Designing a minibinder for a Thiomicrorhabdus Hpt domain

A lone glycine is the only loop residue in an otherwise helical site on the target, an Hpt domain-containing protein from Thiomicrorhabdus. The binder is a 67-residue chain with two helices joined by a loop. All structures and changes in binding described here are computed predictions, and none has been checked by measurement.

Target sequence: MHVDIDNLDMLKDIIGEELTDVLNIYMETTPDIILKLQEAVATQSVSTVESQAHTLKGSAANIGANQLSMISAELEQKAKHSDMDSLPGLLSKIETESKAVELALADYIKTF

Starting binder: EAKEDFKEYVKEFRKIFREFLKKARRELALDADFEEDGGEGSDSKAKDILLFLIFFLKIAKKLARAA

Structure prediction before any mutation:
Amino acid sequence: MHVDIDNLDMLKDIIGEELTDVLNIYMETTPDIILKLQEAVATQSVSTVESQAHTLKGSAANIGANQLSMISAELEQKAKHSDMDSLPGLLSKIETESKAVELALADYIKTF
Amino acid sequence: EAKEDFKEYVKEFRKIFREFLKKARRELALDADFEEDGGEGSDSKAKDILLFLIFFLKIAKKLARAA
């Protein structure tokens, strides 16, 4: 399961139909985060990788994308410890999981 | 009582959150219109909006558990 539907349902109970706006903001802003991660990994800018991975970890956790959040946390930790050799592999996993998350979110939005 | 206070806090939180979302949607639309920059620092507003969203959603999850 790429997205925890029970988490989304809990949020919908509190914020109502506005959850659609939240999910759209996530999907509109996440490509920029991934682009910045791609550029930071390519230039070995570990502080930028750490910062962007930290943001993705938090935003993914909030919408219930727990696997994406875990991979992002690992990327954050490897960047924090300057383990540059690990960064490209973790970024590739993030790219793959993020695509799956966005498809699941698009499907969830259709239930509104 | 405490239950009425809780329902009122949820109502006020939802109102504030709705206003935040309206502002965030406007600012993201404006940033999209000026994408010709290509610079790394040009979309710091999108990151700030995401950080505030993370904060608000943490509160929403706490309220959901309390309900």

Each round makes substitutions in the template, the best binder so far, and is judged against it. The starting design is the first template.

1. R14->W/L21->V/L28->F changes three side chains in the binder's first helix. The template has no reliable pose on the target, so their contacts are unknown. Would these substitutions make predicted binding worse or better? Result: Worse. The variant also lacks a dependable pose, leaving no contacts to explain the decline.

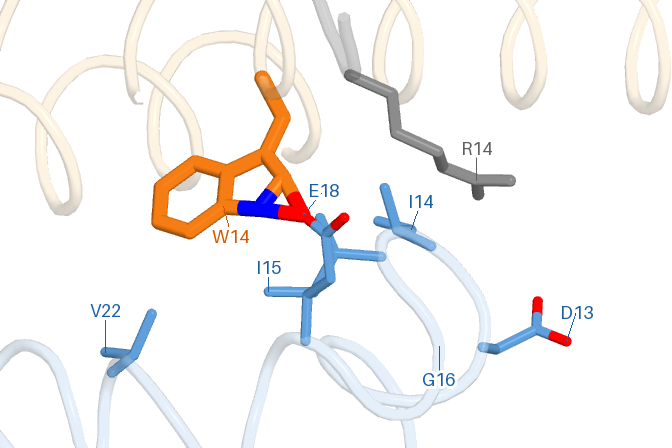
Binder R14->W, with the old side chain in gray, the new one in orange, and target D13, I14, I15, G16, E18 and V22 in blue. Throughout, dashed lines are the polar contacts of just the one model drawn; the discussion ignores those that don't recur across predictions.

2. R14->E/L63->E puts an acid in each binder helix, again at positions with no trustworthy contacts. Is this a predicted help, a hindrance, or neither? Result: A hindrance. The pose remains uncertain, and neither substitution can be singled out. The starting design stays as the template.

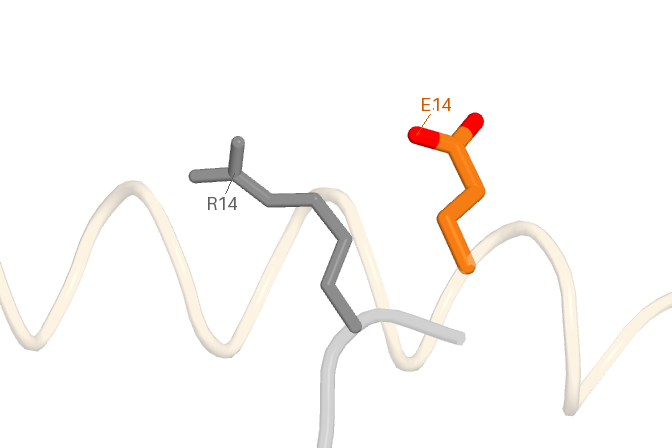
Binder R14->E, with the old binder laid onto the new pose and no target residue near enough to draw.

3. R25->K/K61->M swaps one base for another in the first helix and removes a charge from the second. Neither old residue has known partners. Could this cost the binder some of its modelled grip? Result: No, the predicted grip tightens, and the variant becomes the template. A credible pose appears, with binder K25 forming a salt bridge to target D21 and binder M61 resting against target N7, M10 and L11. Methionine probably suits that largely nonpolar patch better than lysine, though the two substitutions share the credit.

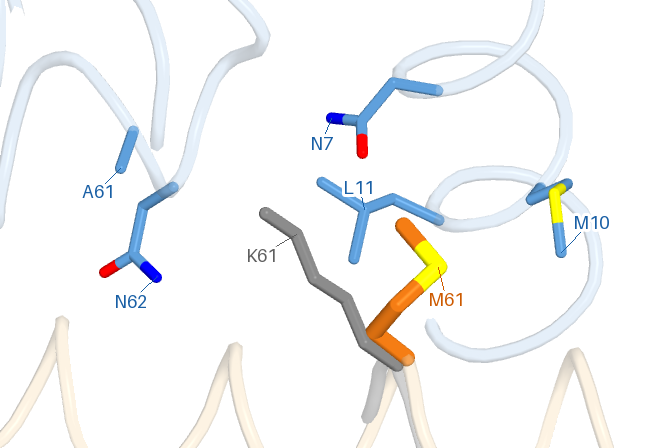
Binder K61->M beside target N7, M10, L11, A61 and N62.

4. G38->V adds a branched side chain to the binder's loop, where the glycine makes no lasting contact with the target. What does it do to predicted binding? Result: It leaves binding about the same. The valine finds no steady partner either, which may be why, and the template is unchanged.

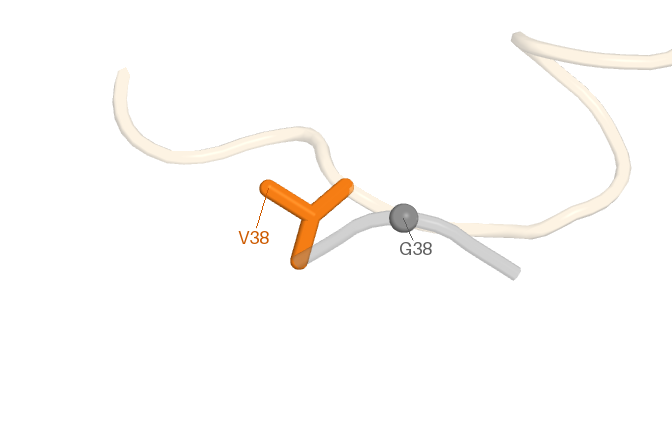
Binder G38->V, with the old binder laid onto the new pose and no target residue within drawing range.

5. I54->Q makes a second-helix position polar. The isoleucine lies against target G58, S59 and N62. In which direction, if any, does predicted binding move? Result: Sharply upward, and the substitution is kept. Of those partners, Q54 retains only N62. Binder R14 gains a hydrogen bond to the backbone of target I15 and a salt bridge with target E18. Meanwhile, binder D43 and L50 stop packing against target K36 and T55 respectively, and binder K47 loses its hydrogen bond to target S51. Glutamine may suit this polar surface better, but the scattered changes suggest that the whole binder also settles differently.

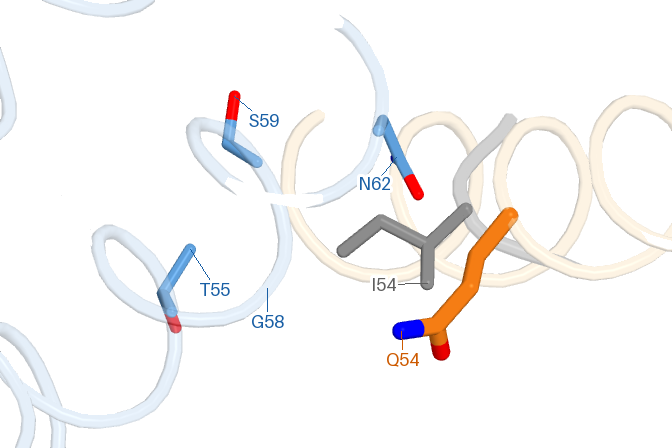
Binder I54->Q with target T55, G58, S59 and N62.

6. G38->V/D43->M/A46->I alters the loop and the start of the second helix. Binder G38 and A46 have no steady partners, while D43 pairs with target K36, hydrogen-bonds to target Q52 and sits near the like charge of target D32. Would the model rate this binder worse or better? Result: Better, and all three substitutions join the template. M43 packs against target D32, I33 and K36, I46 meets target T29 and D32, and V38 makes a backbone hydrogen bond to target K36. Added packing and relief of charge repulsion plausibly outweigh the lost polar bonds. Since G38->V did little alone, the other two probably matter, but their shares are unknown.

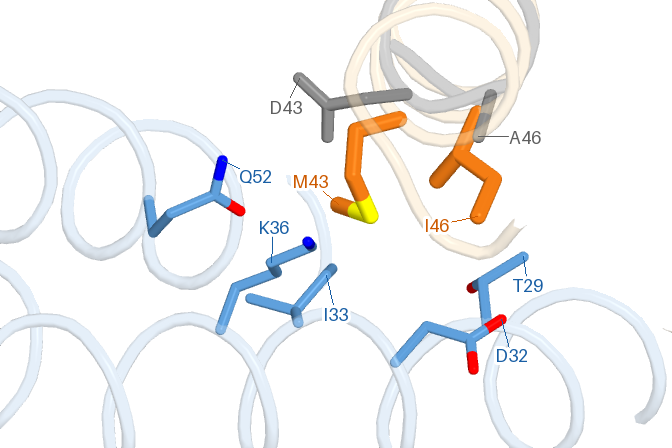
Binder D43->M/A46->I among target T29, D32, I33, K36 and Q52.

7. F13->L trims a first-helix aromatic residue that rests on target I14. Is the predicted verdict a help, a hindrance, or neither? Result: A severe hindrance. Leucine only grazes target I14, and binder L57 loses contact with target V22. The ring apparently supplies reach that leucine lacks, and may also help hold the two binder helices in position.

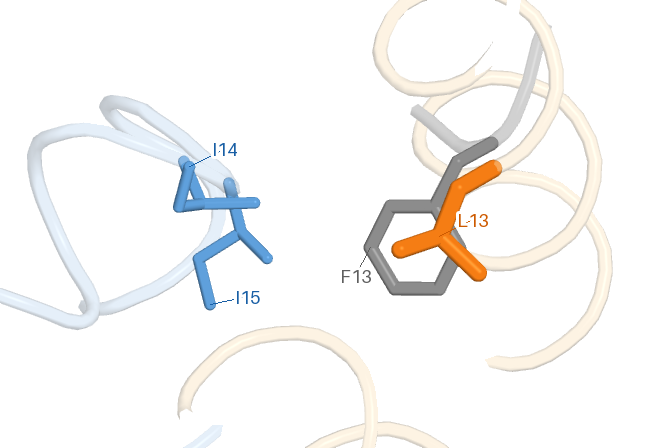
Binder F13->L next to target I14 and I15.

8. L28->A/V38->I shrinks a first-helix residue that covers target I25 and T29, and enlarges the loop residue whose backbone bonds to target K36. Could the predicted grip suffer? Result: Yes, it loosens greatly. Neither new residue holds a contact, and binder R14, M43 and I46 lose their packing with target I14, I33 and D32 respectively. Uncovering target I25 is a plausible cause, although the substitutions are not tested separately.

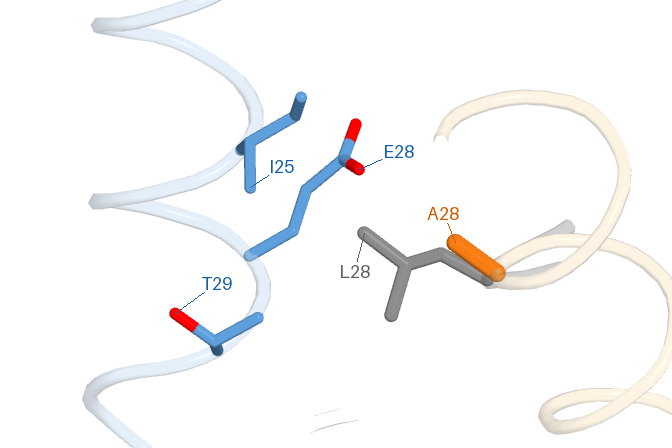
Binder L28->A near target I25, E28 and T29.

9. G39->Y/M61->Y introduces two tyrosines. Binder G39, in the loop, has no regular partner, whereas M61 contacts target N7, M10 and L11. What happens to computed binding? Result: It is badly impaired, and the binder no longer has a reliable pose. A rigid ring may not fit where flexible methionine does, or the loop may not tolerate a bulky residue. No contacts remain to settle the matter.

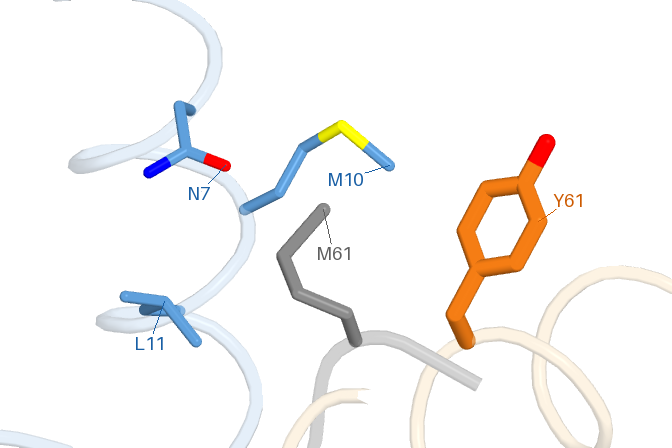
Binder M61->Y, laid onto the earlier design's pose, with target N7, M10 and L11.

10. F17->V/I49->A/L57->T reduces three nonpolar side chains. Binder F17 lies on target I15 and V22, I49 brushes target I25, and L57 meets target L11, V22 and N62. Which way, if any, does predicted binding go? Result: Steeply downward. V17 only skims target I15, and A49 has no steady contact. T57 keeps target L11 and N62, adding a hydrogen bond to the latter, but both positions 17 and 57 let go of target V22. Binder L21, L53 and R14 pick up contacts with target V22, I25 and D13 respectively, yet these seem unable to replace the lost nonpolar bulk.

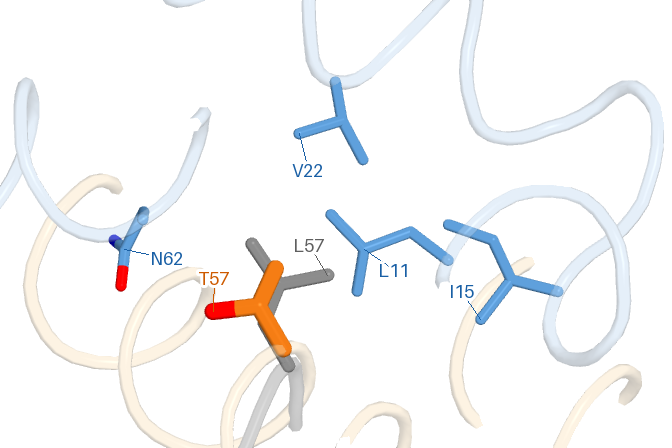
Binder L57->T with target L11, I15, V22 and N62.

11. E35->P/V38->E changes the loop, where binder E35 has no steady partner and V38 bonds through its backbone to target K36. Is binding expected to be worse or better? Result: Neither, so the template stands. Both new residues stay clear of the target. The backbone bond thus appears dispensable, which hints that L28->A is the more damaging substitution in round 8.

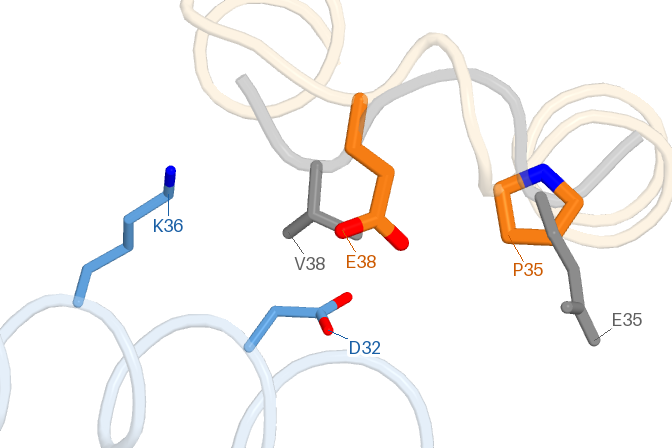
Binder E35->P/V38->E with target D32 and K36.

12. S42->H/F52->Q replaces two second-helix residues, neither in steady contact with the target. Does the model count this a help, a hindrance, or neither? Result: A help, and both are carried forward. H42 forms a hydrogen bond to target D32, binder I46 now reaches target I33, and Q52 makes no lasting contact. Histidine's longer reach toward the acid is a reasonable explanation, though an indirect benefit from Q52 remains possible.

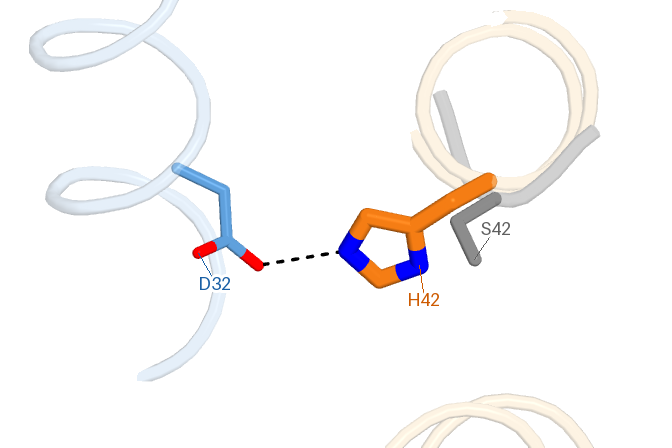
Binder S42->H beside target D32.

13. A60->M lengthens a small second-helix residue that sits against target I14. Could this weaken the modelled grip? Result: Yes, the predicted grip loosens dramatically. M60 touches both target I14 and I15, but binder F13 and R14 lose their packing on I14, and binder M61 loses target N7. The larger side chain probably acts as a wedge, gaining a contact at its neighbours' expense.

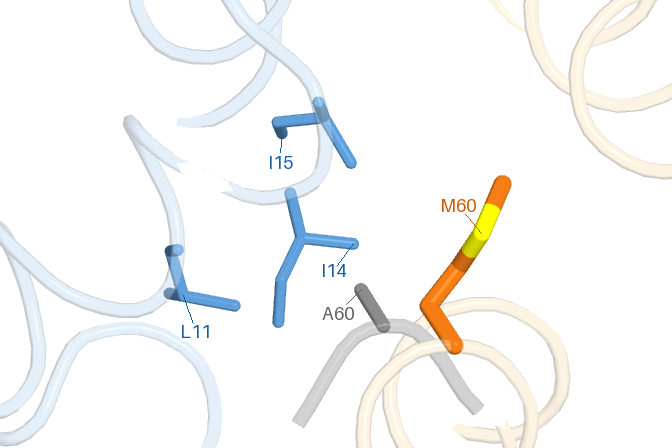
Binder A60->M against target L11, I14 and I15.

14. E19->A/D37->P/G39->S changes one first-helix residue and two loop residues, none with a steady target partner. How does predicted binding respond? Result: It is essentially unchanged, and the substitutions are not kept. P37 just brushes target D32 while A19 and S39 stay out of contact, suggesting that these positions are peripheral.

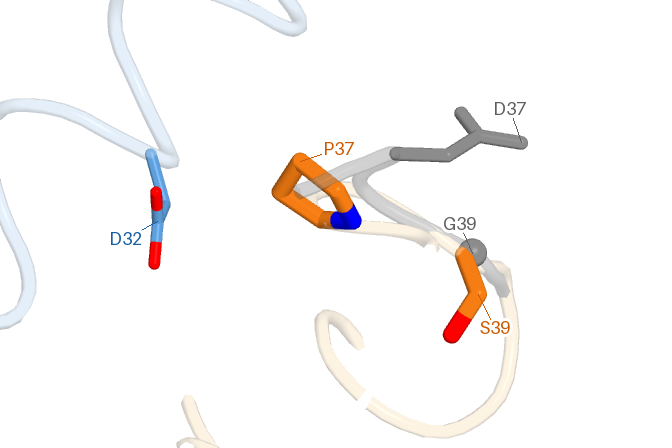
Binder D37->P/G39->S near target D32.

15. V10->I/F17->L/E35->P alters two first-helix residues and one in the loop. Binder V10 touches target I14, F17 covers target I15 and V22, and E35 has no regular contact. What is the direction of any predicted change? Result: No clear direction, so the template stays. I10 keeps target I14, L17 keeps only target I15, and P35 remains free. Binder L21 takes up target V22, perhaps compensating for the smaller residue at 17, and binder K25 gains contact with target I25.

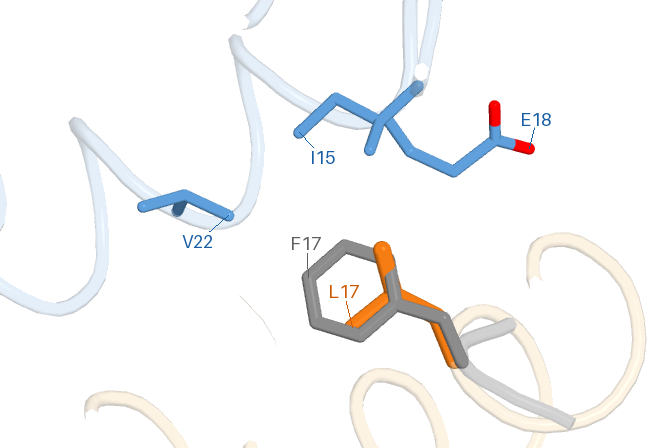
Binder F17->L with target I15, E18 and V22.

16. F6->L/Y9->E/E40->D replaces two first-helix aromatics and shortens an acid at the start of the second helix. None of the three holds a target contact. Would predicted binding be worse or better? Result: Neither, and the template is retained. L6 and E9 stay off the target, while D40 forms a salt bridge with target K36. An ion pair at the rim may add little because water competes for both charges.

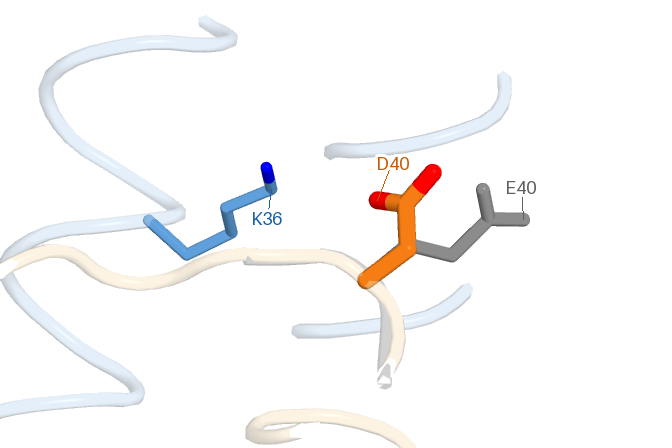
Binder E40->D beside target K36.

17. V10->I/F17->L repeats two substitutions from round 15 without the loop proline. In the template, V10 meets target I14 and F17 meets target I15 and V22. Is the pair a predicted help, a hindrance, or neither? Result: Neither, really, and it is not adopted. I10 holds target I14, L17 holds target I15, and binder L21 again takes over target V22. Leucine seems large enough for position 17, and the proline is unlikely to have masked an effect in round 15.

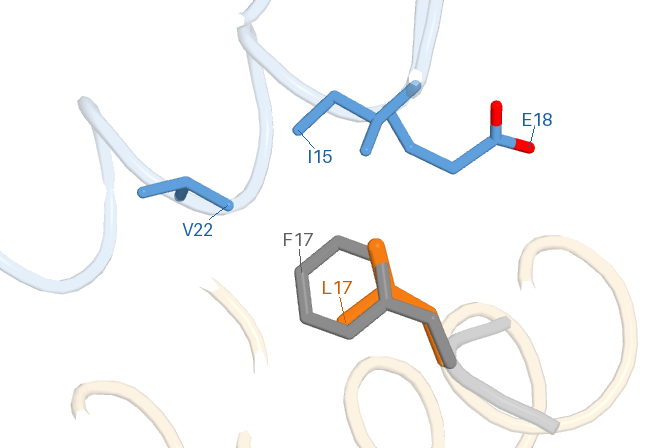
Binder F17->L alongside target I15, E18 and V22.

18. A24->V/M43->V/L57->N spans both helices. Binder A24 grazes target I25, M43 lies across target D32, I33 and K36, and L57 contacts target L11, V22 and N62. Could the binder lose some of its computed grip? Result: Yes, a great deal. V24 packs more fully against target I25 and binder L21 reaches target V22, but V43 keeps only target K36, and binder I46 loses target D32 and I33. N57 hydrogen-bonds to target N62 while abandoning L11 and V22. As in round 10, a polar residue at 57 accompanies a large predicted loss, suggesting that the bond is a poor trade for nonpolar packing, though neither round isolates it.

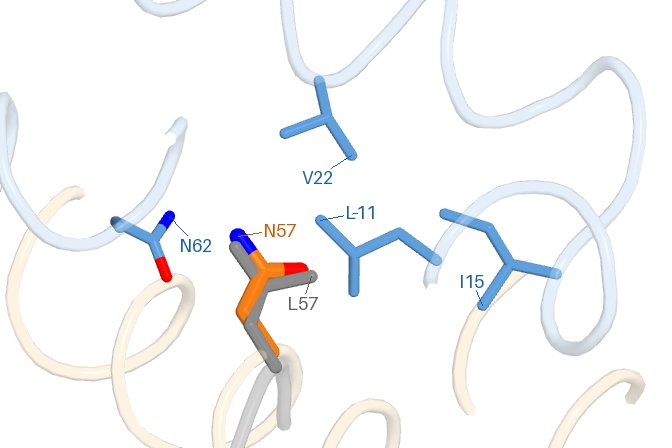
Binder L57->N with target L11, I15, V22 and N62.

19. V10->I alone adds one carbon to a first-helix residue that touches target I14. What does it do to modelled binding? Result: It leaves binding about the same, and the template is unchanged. Isoleucine meets the same partner, so the extra carbon appears to offer nothing useful.

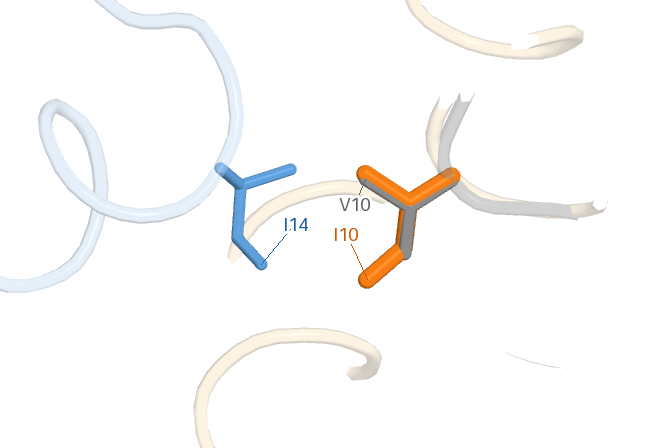
Binder V10->I next to target I14.

The best design overall is the one from round 12, carrying R25->K/G38->V/S42->H/D43->M/A46->I/F52->Q/I54->Q/K61->M. It has a confidently modelled interface and is predicted to bind far better than the starting design.

Final binder: EAKEDFKEYVKEFRKIFREFLKKAKRELALDADFEEDVGEGHMSKIKDILLQLQFFLKIAMKLARAA

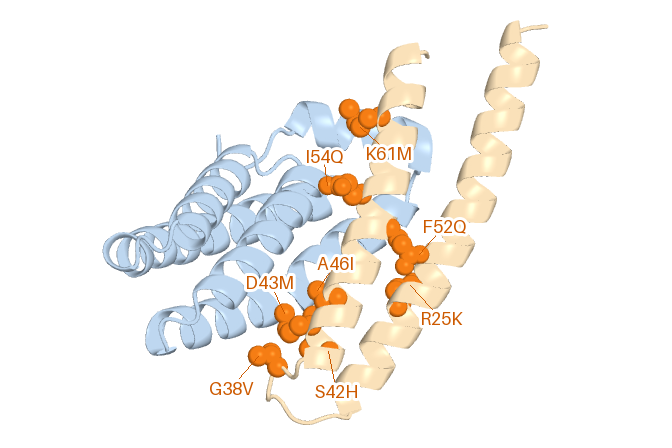
The final complex, with the target in pale blue, the binder in pale orange and side chains that differ from the start as orange spheres.

For this target, the predictions favor close nonpolar coverage of its M10, L11, I14, I15 and V22. On the binder, that means phenylalanine at 13, phenylalanine or leucine at 17, leucine at 57, methionine at 61, valine or isoleucine at 10, and a small alanine at 60. Farther along, they favor binder L28 over target I25 and T29, with binder M43 and I46 around target D32 and I33.

The favored polar partners are binder R14 and R18 for target E18, binder K25 for target D21, binder H42 for target D32, and binder Q54 beside target N62. Evidence is clearest for positions 13, 54 and 60, where single substitutions have large predicted effects.

The predictions argue against shrinking binder position 13, crowding 60 or returning to isoleucine at 54. Less certainly, since these come in combinations, they disfavor short side chains at 17, 28 and 43, polar ones at 57, and tyrosine at 39 or 61. Most other loop changes, and an extra salt bridge to target K36, bring little predicted gain or loss.